A lysine on one of the target's helices sits amid a patch of leucine, tyrosine and proline side chains. This is the site a nanobody faces on a bacterial VapC family toxin, part of a type II toxin-antitoxin system.

Target sequence: MIVADTHLIAYLAMPSPYTEEAERLLVRDPEWVAPVLWRSEFRNALALYLRKGLIRFEQALDIQAEMESLFQGKEYEVASLDVLSLIN

Starting nanobody: QVKLQESGGGLVQPGESLTLSCAVSVRTFSDYALGWYRQAPGKQREMVASILSGGSTNYLDSVKGRFTVSRDNTKNTVKLQMNSLKPEDTAIYYCNALRLVPGGYEDYWGQGTQVTVSS

In silico complex, binder last:
Amino acid sequence: MIVADTHLIAYLAMPSPYTEEAERLLVRDPEWVAPVLWRSEFRNALALYLRKGLIRFEQALDIQAEMESLFQGKEYEVASLDVLSLIN
Amino acid sequence: QVKLQESGGGLVQPGESLTLSCAVSVRTFSDYALGWYRQAPGKQREMVASILSGGSTNYLDSVKGRFTVSRDNTKNTVKLQMNSLKPEDTAIYYCNALRLVPGGYEDYWGQGTQVTVSS
């Protein structure tokens, strides 16, 4: 099981020199999980790429749908109290 | 210290060509999405051409077929070949480098280079 952060998710979704490496890691260990917050962080990254013209709107929709499908049922929640405990 | 230095701007006549170049002083240049933006007086800055770290390109519709963006990861440069220049292409052209990092992003801009196409 791999706990994915926004960087790893971005490498899978957006063309980069690291995309093949991330794809190989997914084949080797297909049990990726991400905290539910990944959705908001990833949408912020997509919005940034759109505002800067790095991707087109249709690309952003496809990328978002792909990544949401990839992590369907593989997301975990962190209770608000648990988050405060970790900060302390 | 990250620096982006554009070069290759100037005054040309309609139909002529220019090549803009941008030297980007970063450690891992291949990680960056690179772009050329332009701003004419009184207008908003607009994306002209972009090239992602994986090589995928996008262009402003009005420059498609005339402009070509390319990157050289061994020289840490991004170039914009501008053919069939029109007076409407007159602007300051800016180089941009962007990458995602833990907790945010890096977003670096050059100082700009003037391109003037005489009418």

Numbering runs sequentially along each chain, without an antibody scheme. Structures and outcomes are computed, not measured, and each effect reflects how a model scores the interface.

At the start, the target's Lys52 forms a salt bridge with the nanobody's Asp107 and hydrogen bonds with its Asn96 and Tyr37. CDR3 lies against the target's Leu48 and Tyr49, while CDR2 meets the loop from Pro15 to Pro17. Every change below is in the nanobody, made on the current lead.

What does N58V+Y105I do?

Prediction: Computed binding goes down. In CDR2, Asn58 hydrogen bonds to the backbone of the target's Leu54, and in CDR3, Tyr105 rests on the target's Leu48. Valine cannot make that side-chain bond, but the variant has no reliable pose, and either change could be responsible.

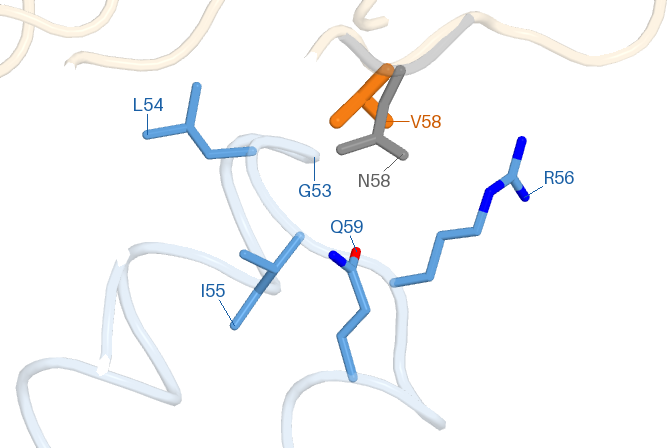
N58V laid onto the earlier pose near the target's Gly53, Leu54 and Ile55, with the old side chain gray, the new one orange and target residues blue. Dashes in these pictures mark polar contacts in a single prediction; the text counts only contacts that most of the models share.

How does A33L+S53R fare?

Prediction: It is inferior by the score. Ala33 in CDR1 only grazes the target's Leu54, while Ser53 in CDR2 hydrogen bonds to the backbone of the target's Pro15. Larger side chains may crowd these spots, though no dependable pose emerges to show it.

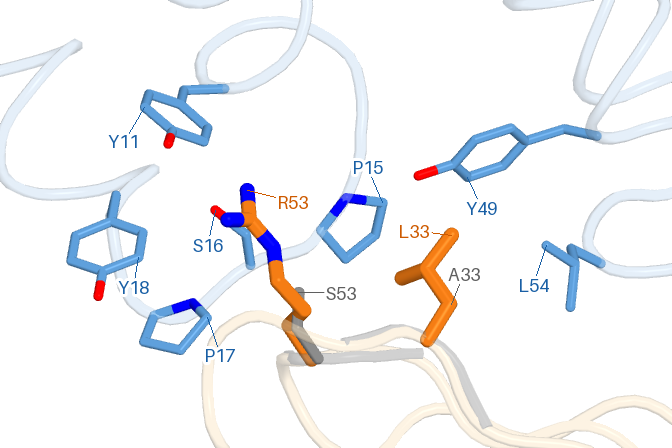
A33L+S53R laid onto the earlier pose near the target's Pro15, Ser16, Pro17 and Leu54.

What about G54N in CDR2?

Prediction: The change is tolerated, with no real shift. Glycine's backbone hydrogen bond to the target's Pro15 gives way to asparagine packing against that proline, apparently an even trade. The lead keeps glycine.

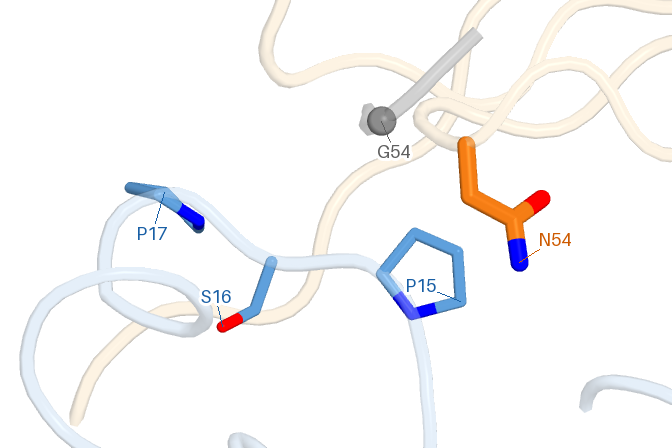
G54N beside the target's Pro15, Ser16 and Pro17.

What happens with Y105E?

Prediction: Computed binding holds steady. Glutamate lies against the target's Leu48 as tyrosine does, suggesting that this contact needs no aromatic ring. Tyrosine stays.

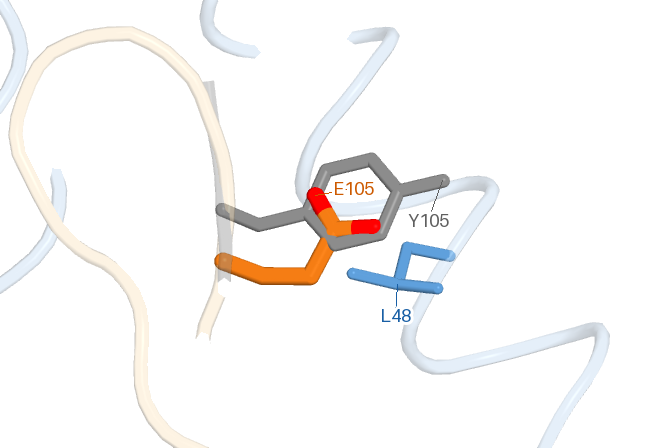
Y105E beside the target's Leu48.

How does A33I+L98W compare?

Prediction: The pair is superior by the score and becomes the current lead. Ile33 packs against the target's Leu54, which alanine hardly reaches. In CDR3, Trp98 keeps leucine's contacts with the target's Leu48, Tyr49 and Lys52 and adds Leu54. Fuller coverage of this hydrophobic patch plausibly helps, though neither change can be credited alone.

The pose also shifts. The nanobody's Leu52 and Leu100 gain contacts with the target's Ser16 and Tyr11, respectively, while its Ser50 eases away from the target's Leu54.

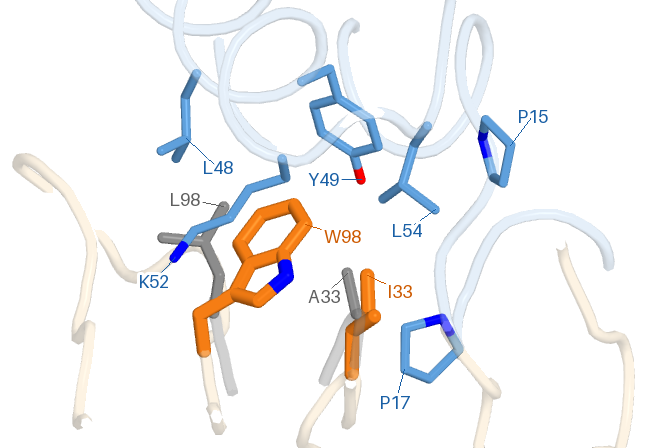
A33I+L98W among the target's Leu48, Tyr49, Lys52 and Leu54.

Where does D31L+L100M land?

Prediction: A large loss, with no trustworthy pose. In the lead, Asp31 in CDR1 hydrogen bonds to the target's Tyr18, and Leu100 in CDR3 packs against the target's Tyr11 and Tyr49. Leucine cannot replace that bond, and flexible methionine may fit less well, but their effects cannot be separated.

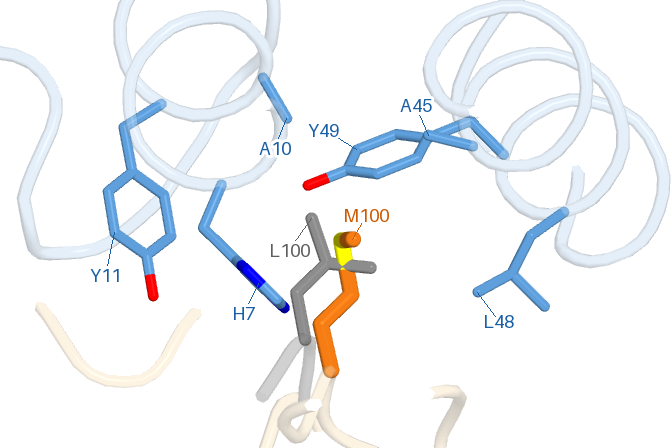
L100M near the target's Tyr11, Ala45 and Tyr49.

What is the effect of L52I in CDR2?

Prediction: The score hardly moves. The nanobody's Leu52 packs against the target's Pro15 and Ser16, whereas isoleucine just brushes Ser16. The lighter contact seems to cost little, and the lead retains leucine.

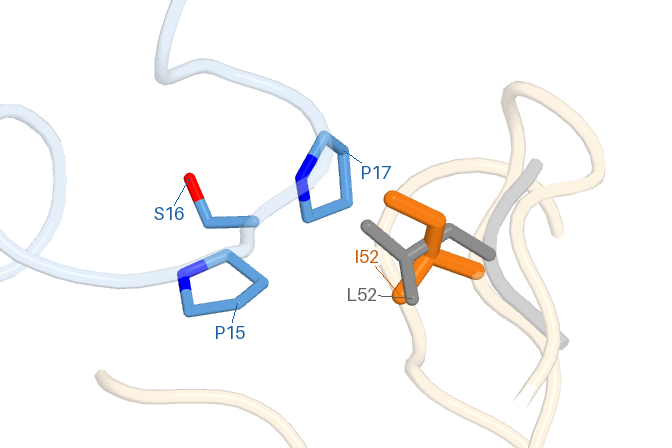
L52I beside the target's Pro15, Ser16 and Pro17.

And S30D in CDR1?

Prediction: Computed binding goes up, and Asp30 joins the lead. Both serine and aspartate only skim the target's Pro17, and the nanobody's Leu100 loses its contact with the target's Tyr11. The contacts do not explain this gain.

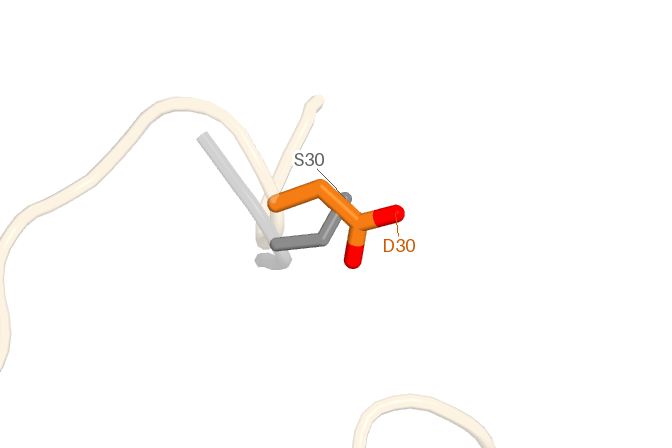
S30D, with no target residue close enough to be drawn.

What comes of Y105L+D107L?

Prediction: The pair is severely damaging, leaving no reliable pose. Tyr105 normally rests on the target's Leu48, and Asp107 pairs with its Lys52. Since position 105 tolerates glutamate, the likelier cause is removing the lysine's charged partner, though this design cannot establish that.

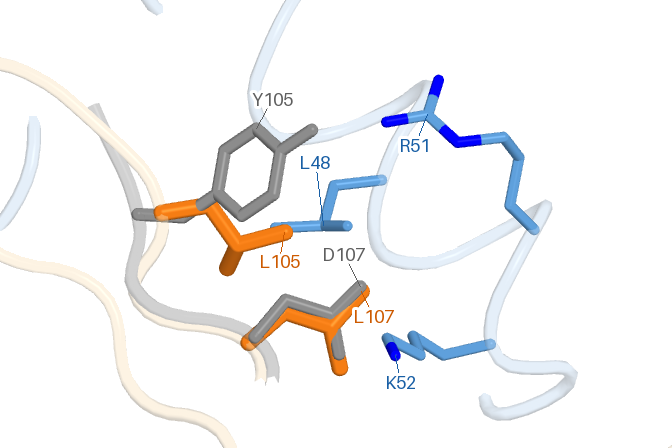
Y105L+D107L laid onto the earlier pose near the target's Leu48, Arg51 and Lys52.

How does I33W play out?

Prediction: Computed binding drops sharply. Ile33 fits against the target's Leu54, but with tryptophan the model finds no convincing pose. The space probably accommodates a branched aliphatic side chain more easily than a bulky double ring.

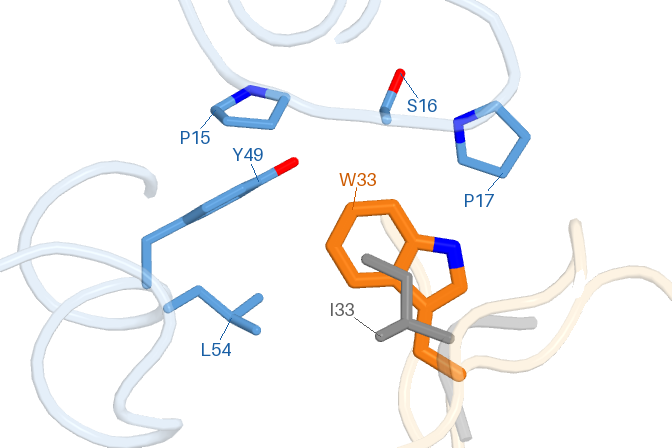
I33W near the target's Pro15, Tyr49 and Leu54.

What does D107G do?

Prediction: It is far inferior by the score, and the pose becomes uncertain. Glycine removes the salt bridge to the target's Lys52 and may also loosen CDR3. Both designs lacking Asp107 fare very poorly, which points to the charge pair as an anchor.

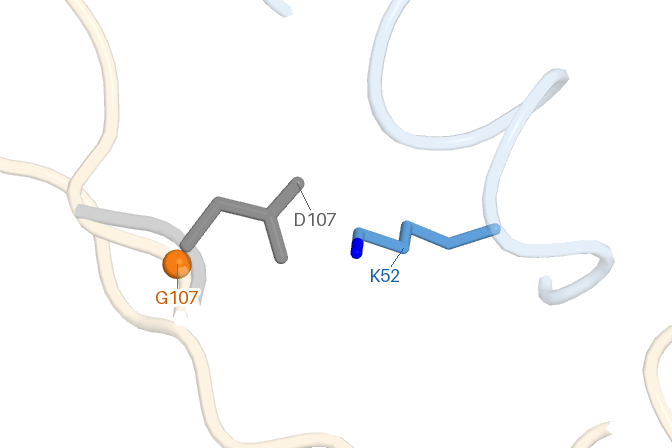
D107G laid onto the earlier pose beside the target's Lys52.

What about N58Y?

Prediction: The change is advantageous and enters the lead. By now Asn58 has lost its starting hydrogen bond and scarcely meets the target's Leu54. Tyrosine packs against both that leucine and the target's Pro15, its broad ring apparently spanning two nonpolar surfaces.

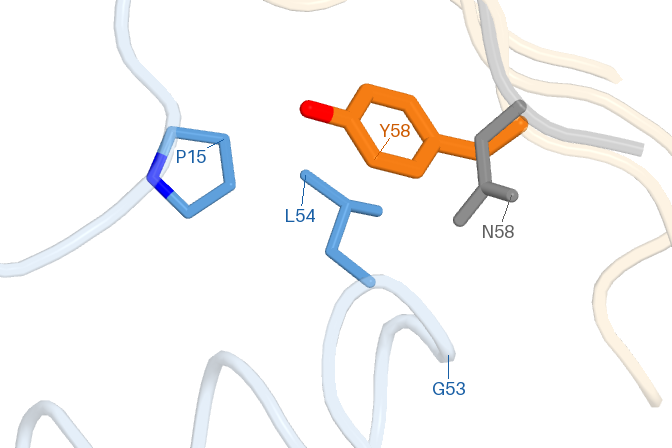
N58Y beside the target's Pro15, Gly53 and Leu54.

How does L52F fare?

Prediction: A steep loss. Phenylalanine keeps leucine's contacts with the target's Pro15 and Ser16 and adds Pro17 and Leu54, while the nanobody's Val101 gains a backbone hydrogen bond to the target's His7. However, Ile33 loses its packing on the target's Leu54, and Leu100 loses the target's Tyr49. The ring seems to win its contacts at the expense of more useful ones.

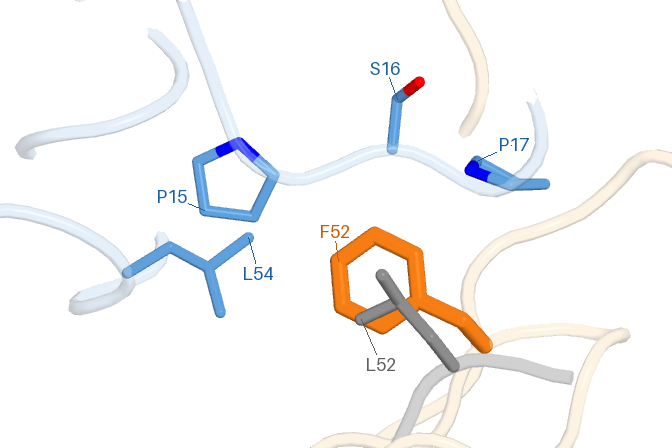
L52F beside the target's Pro15, Ser16, Pro17 and Leu54.

What happens with P102F+Y105W in CDR3?

Prediction: Computed binding falls. Phe102 sits against the target's His7 as proline does, and Trp105 keeps the contact with the target's Leu48 while adding Asn44. No contact is lost at either position, so the contacts leave the decline unexplained.

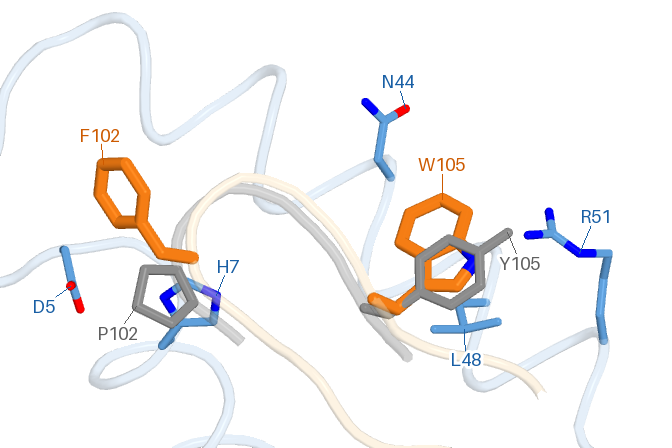
P102F+Y105W near the target's His7, Asn44 and Leu48.

How does S50A+L52I in CDR2 compare?

Prediction: A gain, making this the current lead. Ser50 lightly touches the target's Lys52 and Leu54, and alanine grazes only the leucine. Ile52 keeps leucine's packing on the target's Pro15 and Ser16 and extends it to Pro17. L52I alone is neutral in an earlier lead, so the benefit may come from alanine, the pairing or the changed surroundings.

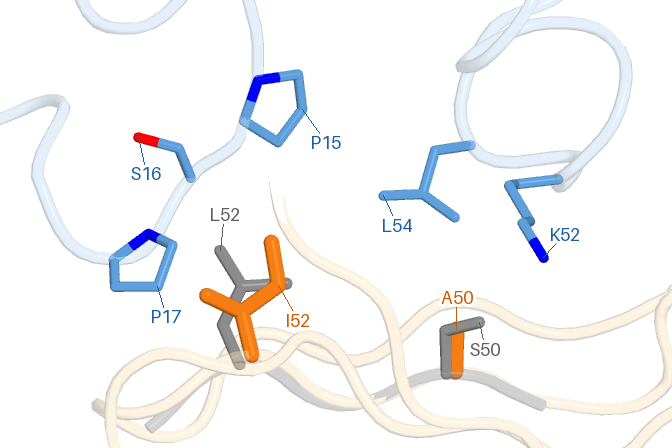
S50A+L52I near the target's Pro15, Ser16, Pro17, Lys52 and Leu54.

What is the effect of P102I?

Prediction: The score is essentially unchanged. Isoleucine preserves the packing on the target's His7 and adds a backbone hydrogen bond to it, with no evident benefit. Proline stays.

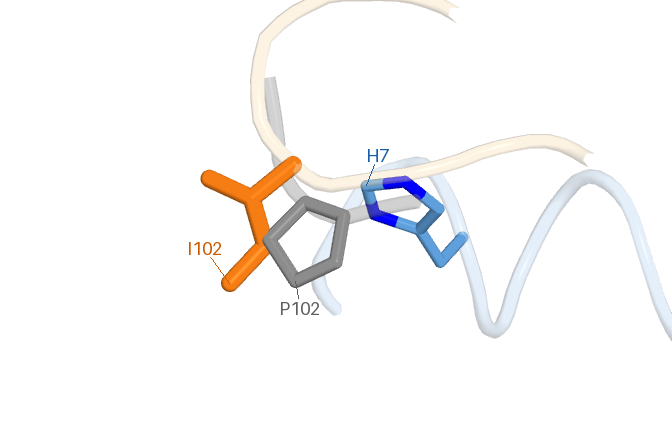
P102I beside the target's His7.

The best design overall carries S30D+A33I+S50A+L52I+N58Y+L98W. It is far superior to the start by the score, and its interface is modelled with confidence.

Final nanobody: QVKLQESGGGLVQPGESLTLSCAVSVRTFDDYILGWYRQAPGKQREMVAAIISGGSTYYLDSVKGRFTVSRDNTKNTVKLQMNSLKPEDTAIYYCNAWRLVPGGYEDYWGQGTQVTVSS

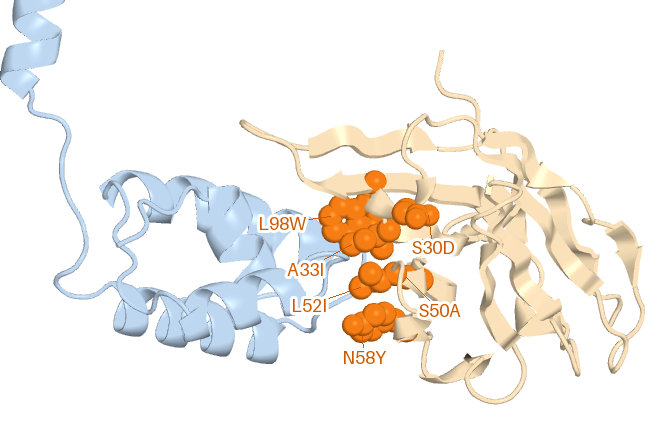
The final complex, with the target pale blue, the nanobody pale orange and side chains that differ from the start shown as orange spheres.

For this target, the predictions favor a charged anchor surrounded by well-fitted hydrophobic side chains. The target's Lys52 is best served by keeping Asp107, with Asn96 and Tyr37 supplying hydrogen bonds. The target's Leu48, Tyr49 and Leu54 suit a broad aromatic at nanobody position 98, supported by mid-sized aliphatics at 33 and 100. Tyrosine at 58 bridges the target's Leu54 and Pro15, and isoleucine at 52, alongside a small alanine at 50, fits the proline loop. Aspartate is favored at 30 for unclear reasons, and Asp31 is worth keeping for its bond to the target's Tyr18.

Nanobody positions 54, 102 and 105 each accept the single change tried there, without a predicted gain. The predictions argue most clearly against removing the charge at 107 or placing large rings at 33 and 52, and extra contacts are worth little if they displace the packing already there.